# A nanobody at the helix and strand edge of an SseB N-terminal domain protein

An acidic surface poses a problem of desolvation: glutamates are well hydrated, and a binder that covers them must compensate for the water they lose. The site studied here, on an SseB protein N-terminal domain-containing protein from an Actinomycetes bacterium, mixed many glutamates with aromatic and aliphatic side chains across helices, loops and a β-strand edge.

Target sequence: MRGYVGVSVDELEALFVSTSISIPTLFAATSEFIATHSELGEEEHEFILSMLAAEESLELREAGQGYVLAVELPNSQIKEVGADSVSIDAPISLEWIACIFLVSPDGEELTWFAIDEVPSMLPSWRK

Starting nanobody (VHH, 123 residues): EVQLVESGGGVVQPGGSLRLSCAASGFTNDAGPLYWYRQAAGIERELIAAINSESKKLYVDSVKGRFTISRDNSENTMYLQMNSLRAEDTGLYYCARYDEYDPDPPNPRTKIWGQGTLVTVSS

Structure prediction before any mutation:
């Protein structure tokens, strides 16, 4: 199952330093979410969930851009906890990160990065 | 019948610009996100940009700042403004969206593709 979560630049940096991060709740295509959006496909569900995580990421910071992790979660370790969210008790491994989205300050644009591109970008993102 | 028709491709010098259009017809309602893909020779189609009905946008890094996606919901048309074109932007450009009347099981849907428009960036 793919989960989406907004993070701060500090949390993103910590993920690369420590190779794991504790995030209790992620946006995901739960049974209820799929039922509510039954006319839409998986790619459209992922777009919606990414934008919810993007809005969350902008609430975590005082100004500037946001950051979203796209995470491939092991199904055996997750529980549905809301209409569009899941919980996981274990730390999220860096190995589970599928990609990272940079969120424009106005929340209108996402920019996709492969995980291996992020370390070279972090210094410019921190400014 | 549902259709997507791309236009605006052509031959351009490096650093040049092109504006692609995608006209959608035959859909029963205003659908969800619209997508631009490209396919270079010998490579799988890759997503390059997407836009939803609220004009929220997604880009891949290689086109960010050079390409601008937009849509006109009243004309059911999507655009891709491509600036600062490079040789690596050469390829077939497709627009896509999901079929509203997919008869498959509840979650899988068939993506509807246009025929593509060719963009060639060469000196």
């Amino acid at each position: 199952m793919r989960g989406y979560v907004g993070v701060s630049v500090d949390e993103l940096e910590a993920l690369f330093v420590s190779t794991s991060i504790s995030i209790p709740t992620l946006f995901a295509a739960t049974s209820e979410f799929i039922a509510t959006h039954s006319e839409l496909g998986e790619e459209e569900h992922e777009f919606i969930l990414s934008m919810l995580a993007a809005e969350e990421s902008l609430e975590l910071r005082e100004a500037g851009q946001g950051y979203v992790l796209a995470v491939e979660l092991p199904n055996s370790q997750i529980k549905e906890v809301g209409a569009d969210s899941v919980s996981i008790d274990a730390p999220i491994s860096l190995e589970w990160i599928a990609c990272i989205f940079l969120v424009s300050p106005d929340g209108e644009e996402l920019t996709w990065f492969a995980i291996d591109e992020v370390p070279s970008m972090l210094p410019s993102w921190r400014k | 019948e549902v259709q997507l028709v791309e236009s605006g491709g052509g031959v351009v010098q490096p650093g040049g610009s092109l504006r692609l259009s995608c006209a959608a017809s035959g859909f029963t309602n205003d659908a969800g996100p619209l997508y631009w893909y490209r396919q270079a020779a010998g490579i799988e189609r890759e997503l390059i940009a997407a836009i939803n009905s609220e004009s929220k946008k997604l880009y891949v890094d290689s086109v960010k700042g050079r390409f601008t996606i937009s849509r006109d919901n009243s004309e059911n048309t999507m655009y891709l403004q491509m600036n600062s074109l490079r040789a690596e932007d050469t390829g077939l450009y497709y627009c896509a969206r999901y079929d509203e009347y997919d008869p498959d099981p509840p979650n899988p849907r068939t993506k509807i593709w246009g025929q593509g428009t060719l963009v060639t960036v060469s000196s």

No binding was measured; all structures and outcomes came from computational prediction. Residues were numbered sequentially along each chain, without an antibody numbering scheme. Each mutant was made from the current lead, the best design at that point, and compared with it.

In the starting model, binder residues K57, Y59 and D61 formed backbone hydrogen bonds along the target segment from E108 to W112. Binder P33, A50, N52 and L58 surrounded the target's helical F47, while Y98 in CDR3 reached target E43.

## CDR2 and the target's aromatic patch

When L58K was introduced into CDR2, the predicted complex was weaker, and the starting design was retained. The leucine had rested against target F47 and F101, whereas the lysine mutant could not be placed with confidence. Burying a charge between phenyl rings is costly, which plausibly explained the loss.

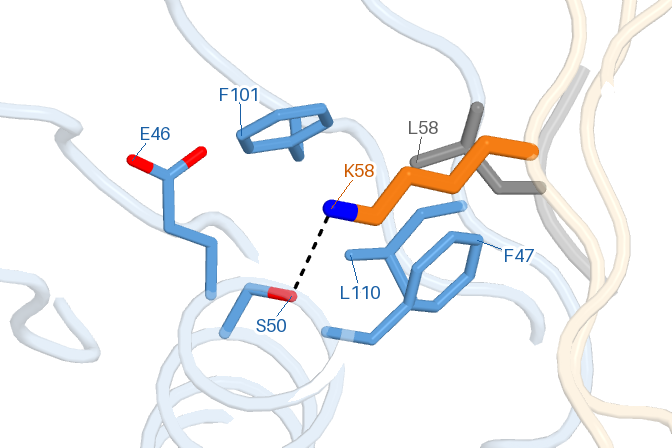
The L58K swap, with the old side chain in gray, the new one in orange and target residues, including F47, F101 and L110, in blue. In every panel, a dashed line is a polar contact in that particular model; only those that persist from model to model count as bonds in the text.

The CDR2 mutant Y59A was expected to bind far more weakly than the current lead. Y59 had lain against target E109 and made backbone hydrogen bonds with L110 and W112; with alanine, no reliable binding mode emerged. Alanine can make the same backbone bonds, so the result suggested a role for the tyrosine side chain itself.

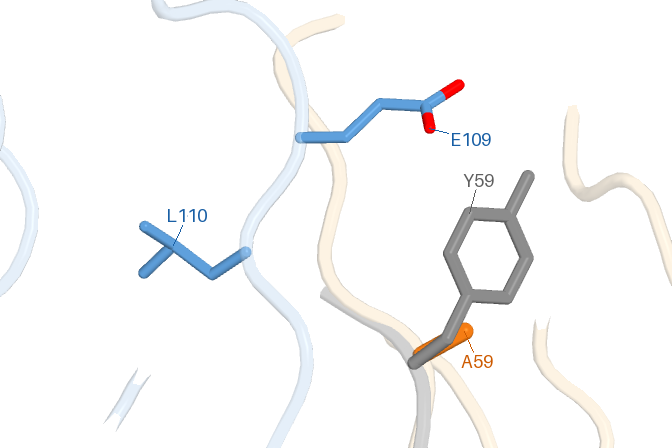
Y59A superimposed on the earlier design's pose, beside target E109 and L110.

If the binder underwent P33G in CDR1 together with N52L in CDR2, its complex was predicted to form far less readily. Both original residues had touched target F47, and P33 had also met E44. The mutant's position on the target was uncertain. Glycine may have loosened the loop, or leucine may have fitted poorly, but the two effects could not be separated.

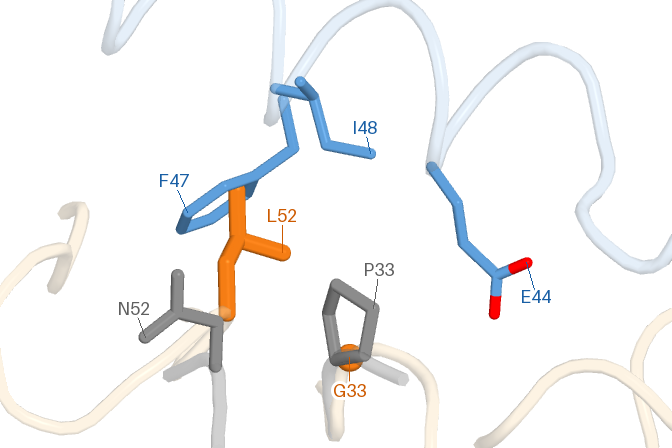
P33G and N52L overlaid on the earlier design's pose, with target E44, F47 and I48.

N52W alone probably left the binder holding the target far less tightly, according to the prediction. The small asparagine had sat against target F47, and the tryptophan mutant gave no dependable arrangement. Although aromatic rings often associate favorably, this position may have lacked room for an indole.

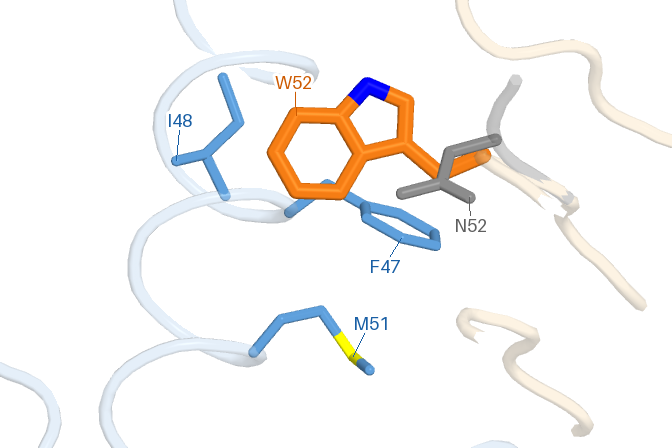
N52W placed on the earlier design's pose, near target F47, I48 and M51.

## CDR1, CDR3 and the acidic start of the target helix

When P33V in CDR1 and S55N in CDR2 were introduced together, the modelled complex was far tighter, and this mutant became the current lead. V33 kept proline's contacts with target E44 and F47 and added a hydrogen bond from its backbone to E44. N55 only grazed target E108, where serine had made no steady contact. Elsewhere, binder Y37 gained a hydrogen bond to target E43, and Y98 gained contact with target G41 and a bond to the E43 backbone. Valine supplies the backbone NH that proline lacks, an attractive explanation, although neither swap was tested alone.

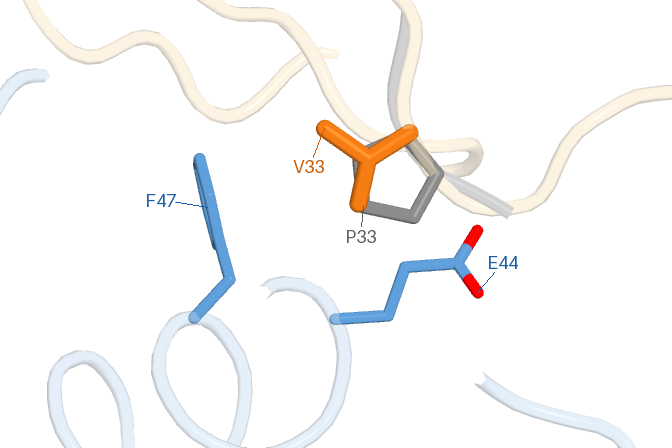
The P33V swap beside target E44 and F47.

The CDR1 mutant G32N was expected to bind more weakly than the current lead and was not kept. Glycine had made marginal contact with target E44; asparagine leaned on the target loop residue L40 instead. Setting a polar amide against leucine without gaining a hydrogen bond may have cost more than the contact returned.

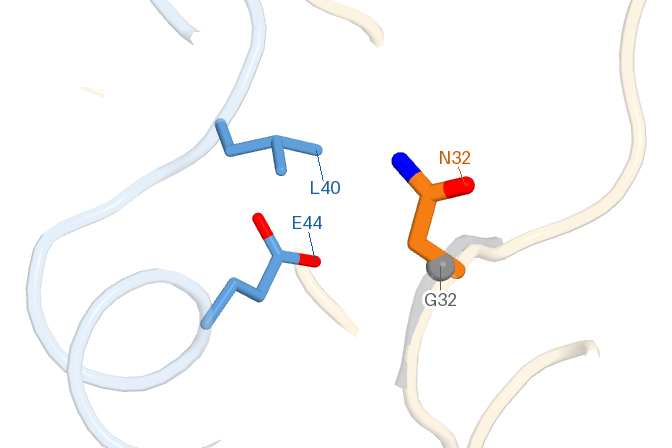
The G32N swap with target L40 and E44.

If the binder underwent R109P in CDR3, its complex was computed to form more readily, and the swap was carried forward. Arginine had hydrogen-bonded to the backbone of target E39 and touched L40 and G41. Proline gave up that bond but lay against all three loop residues. Its compact ring may have matched the loop while stiffening CDR3, outweighing the loss of a positive charge near an acidic surface.

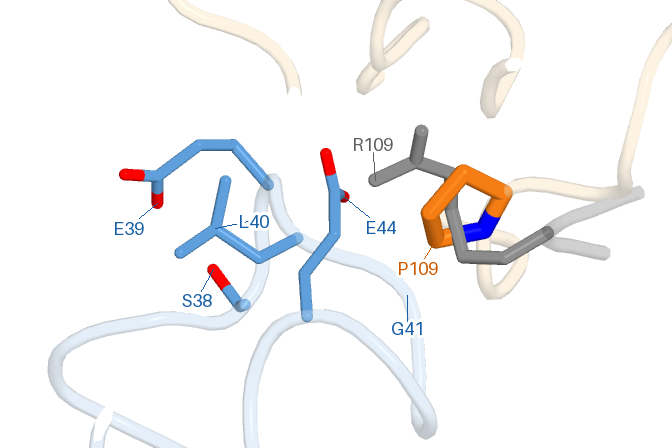
The R109P swap alongside target S38, E39, L40 and G41.

In the prediction, the CDR3 swap Y98D probably left the binder attached far less tightly. Tyrosine had covered target G41, E43 and E44 and bonded to the E43 backbone. Aspartate lost these contacts and placed a negative charge close to E43. The backbone bond from binder D61 to target W112 also disappeared, as did the contact of binder Y101 with target E39. Lost packing and charge repulsion likely acted together.

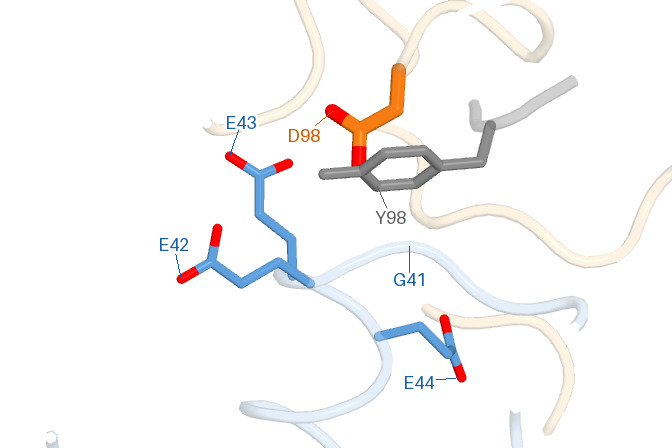
The Y98D swap facing target G41, E42, E43 and E44.

## The helix face around target F47 and E43

When L58N was introduced, the predicted complex was far weaker. In the current lead, L58 was nestled among target F47, F101 and L110; the asparagine mutant had no trustworthy placement. As with lysine, a polar group appeared ill suited to this hydrophobic patch, and asparagine also lacked lysine's long hydrocarbon stem.

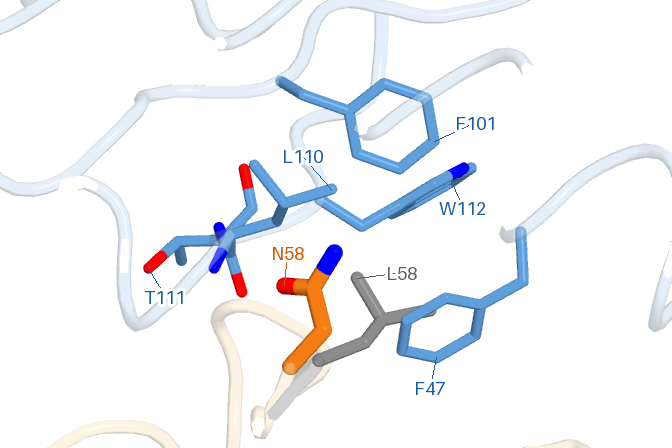
L58N superimposed on the earlier design's pose, among target F47, F101, L110 and W112.

The mutant combining V33P in CDR1 with S53G in CDR2 was expected to bind far more weakly than the current lead. Restoring proline removed the backbone bond to target E44 and the contact with F47, leaving only packing against E44. Neither residue at position 53 touched the target steadily, and binder Y59 gained contact with target E109. The result strengthened the case for V33, although added flexibility from G53 could also have contributed.

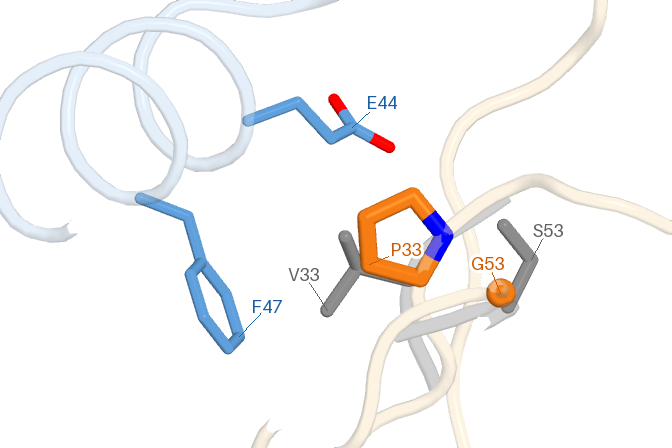
The V33P and S53G swaps, with target E44 and F47.

If the binder underwent Y98H, its complex was predicted to form less readily. Histidine still touched target E43 and hydrogen-bonded to it, but lacked tyrosine's contacts with G41 and E44. The penalty was milder than for aspartate, consistent with a smaller ring doing part of tyrosine's job without adding negative charge.

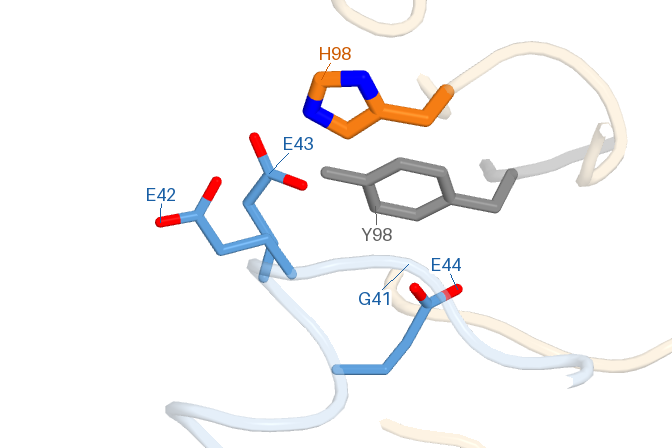
The Y98H swap next to target G41, E43 and E44.

Together, the CDR2 swaps N52E and L58V probably left the binder with a far looser hold, as modelled. N52 had adjoined target F47, and L58 had spanned F47, F101 and L110, but the mutant could not be positioned reliably. Glutamate brought negative charge toward an acidic target, and valine may have been too short for the patch. Either or both could have been responsible.

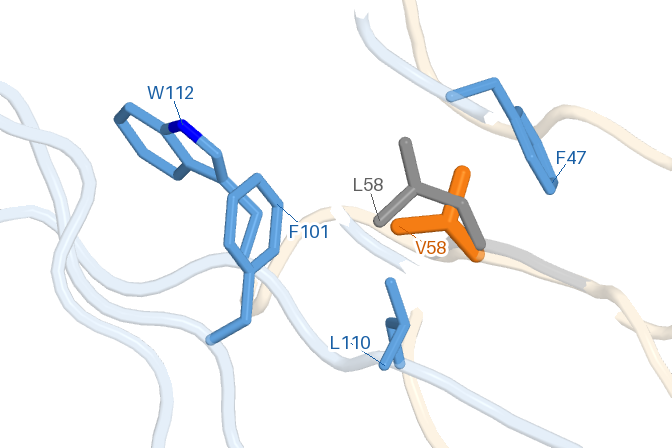
L58V overlaid on the earlier design's pose, with target F47, F101, L110 and W112.

## The strand edge and the rim of the site

When E54T was introduced into CDR2, the computed complex was essentially no different, and the current lead was retained. Glutamate had only brushed target E108, and threonine made no persistent contact. The position seemed too peripheral for removal of its charge to matter.

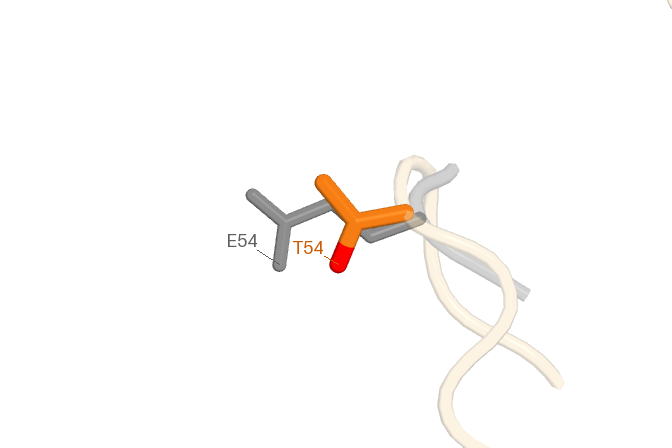
The E54T swap, with no target residue close enough to be drawn.

The mutant carrying K57T in CDR2 and K111L in CDR3 was expected to bind more weakly than the current lead. T57 preserved the backbone bonds to target E108 and L110, but L111 lost lysine's salt bridge to target E43 and scarcely reached that residue. The salt bridge from binder K56 to target E108 and the backbone bond from binder D61 to target W112 were also lost, while binder Y59 gained contact with target E109. The missing polar interactions offered a likely cause, which could not be assigned to one swap.

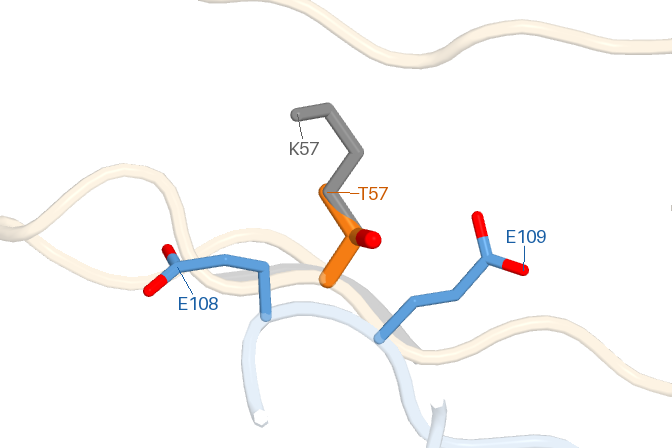
The K57T swap beside target E108 and E109.

If the binder underwent Y59L, its complex was predicted to form far less readily. Leucine retained the backbone bonds to target L110 and W112 and even added contact with E109, so the contacts did not explain the loss. Taken with the alanine mutant, the result suggested that tyrosine might support the conformation of the binder's own strand.

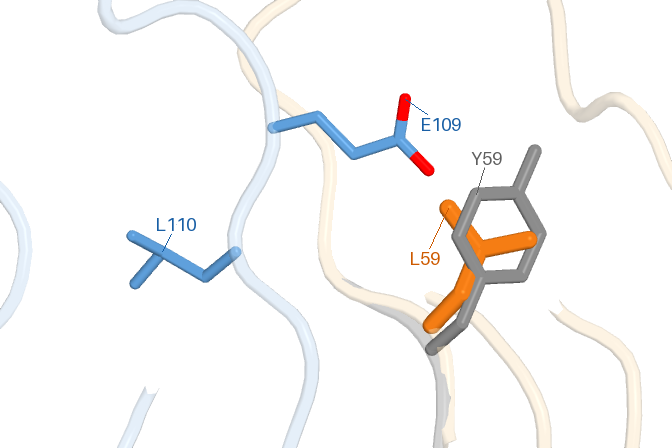
The Y59L swap with target E109 and L110.

The CDR2 swap K56Q probably left predicted binding about as tight as before, and lysine was kept. Glutamine maintained the packing against target M51 and E108 but gave up the salt bridge to E108. That ion pair apparently contributed little, as is common where water competes for both charges.

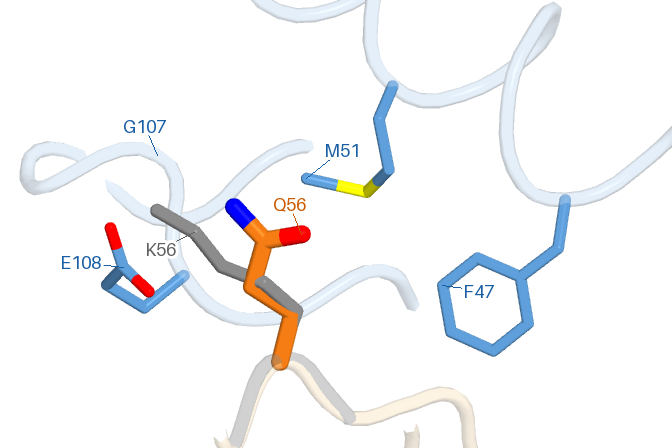
The K56Q swap near target F47, M51 and E108.

When Y59P was introduced, the modelled complex was far weaker. Tyrosine had paired through its backbone with target L110 and W112, whereas the proline mutant adopted no convincing pose. Proline cannot donate a backbone hydrogen bond and fits poorly within β-strands, so it likely disrupted the pairing as well as removing the aromatic ring.

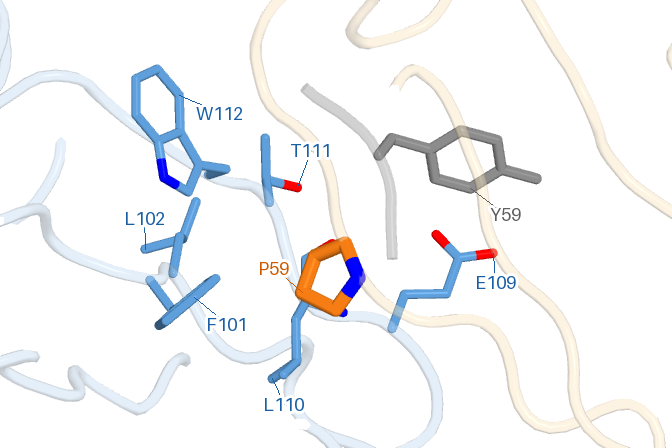
Y59P placed on the earlier design's pose, along target E109, L110, T111 and W112.

The CDR1 mutant G32H was expected to bind more tightly than the current lead, and it was adopted. Where glycine had only skimmed target E44, histidine lay against both L40 and E44 and hydrogen-bonded to E44. Binder K56 also gained contact with target F47. Asparagine had reached L40 and fared worse, so the benefit plausibly came from engaging the glutamate as well.

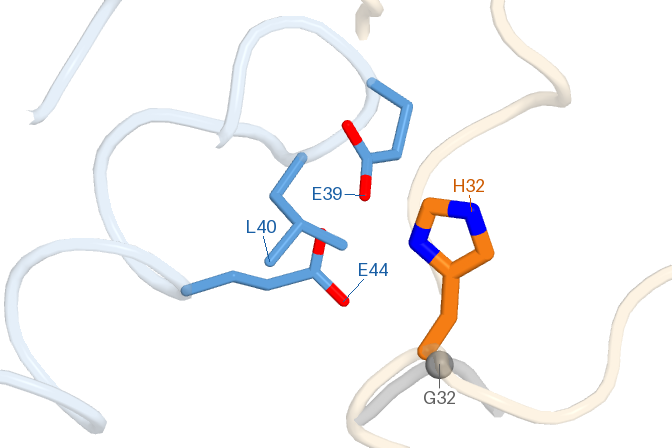
The G32H swap beside target E39, L40 and E44.

## The interface as a whole

The best design overall carried G32H, P33V, S55N and R109P. It was predicted to bind far better than the starting nanobody, and its interface was modelled with confidence.

Final sequence: EVQLVESGGGVVQPGGSLRLSCAASGFTNDAHVLYWYRQAAGIERELIAAINSENKKLYVDSVKGRFTISRDNSENTMYLQMNSLRAEDTGLYYCARYDEYDPDPPNPPTKIWGQGTLVTVSS

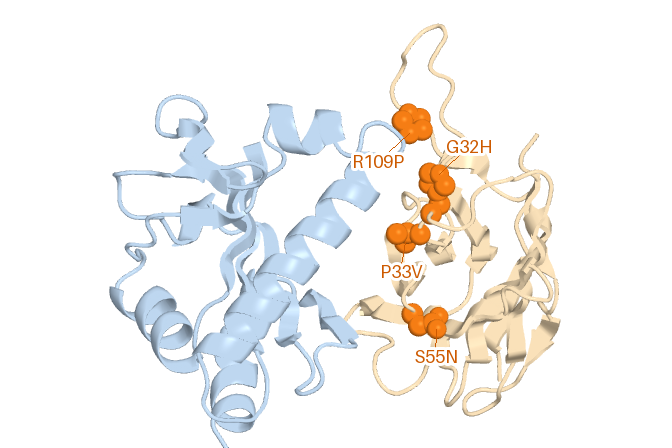
The whole final complex, with the target in pale blue, the binder in pale orange and the side chains that differ from the start as orange spheres.

The predictions favored a binder that paired with the target's strand edge through the backbones of positions 57, 59 and 61 while filling the adjacent hydrophobic patch. Leucine at 58 suited target F47, F101 and L110, and tyrosine at 59 outperformed every replacement tried. Beside target F47, the small asparagine at 52 remained preferred.

At the target's acidic helix and preceding loop, the predictions favored close packing combined with hydrogen bond donors: histidine at 32, tyrosine at 98 and, on the evidence of paired swaps, valine with its free backbone NH at 33. Proline at 109 suited the target loop. Lysine at 111 seemed worth retaining opposite target E43, whereas binder positions 54 and 56 each tolerated a neutral polar residue.

The predictions disfavored polar or charged residues at 58, great bulk at 52, an acid or a smaller ring at 98, asparagine at 32, and proline where the backbone had to donate a hydrogen bond. Despite the target's acidity, shape and well-placed hydrogen bonds appeared to matter more than net positive charge.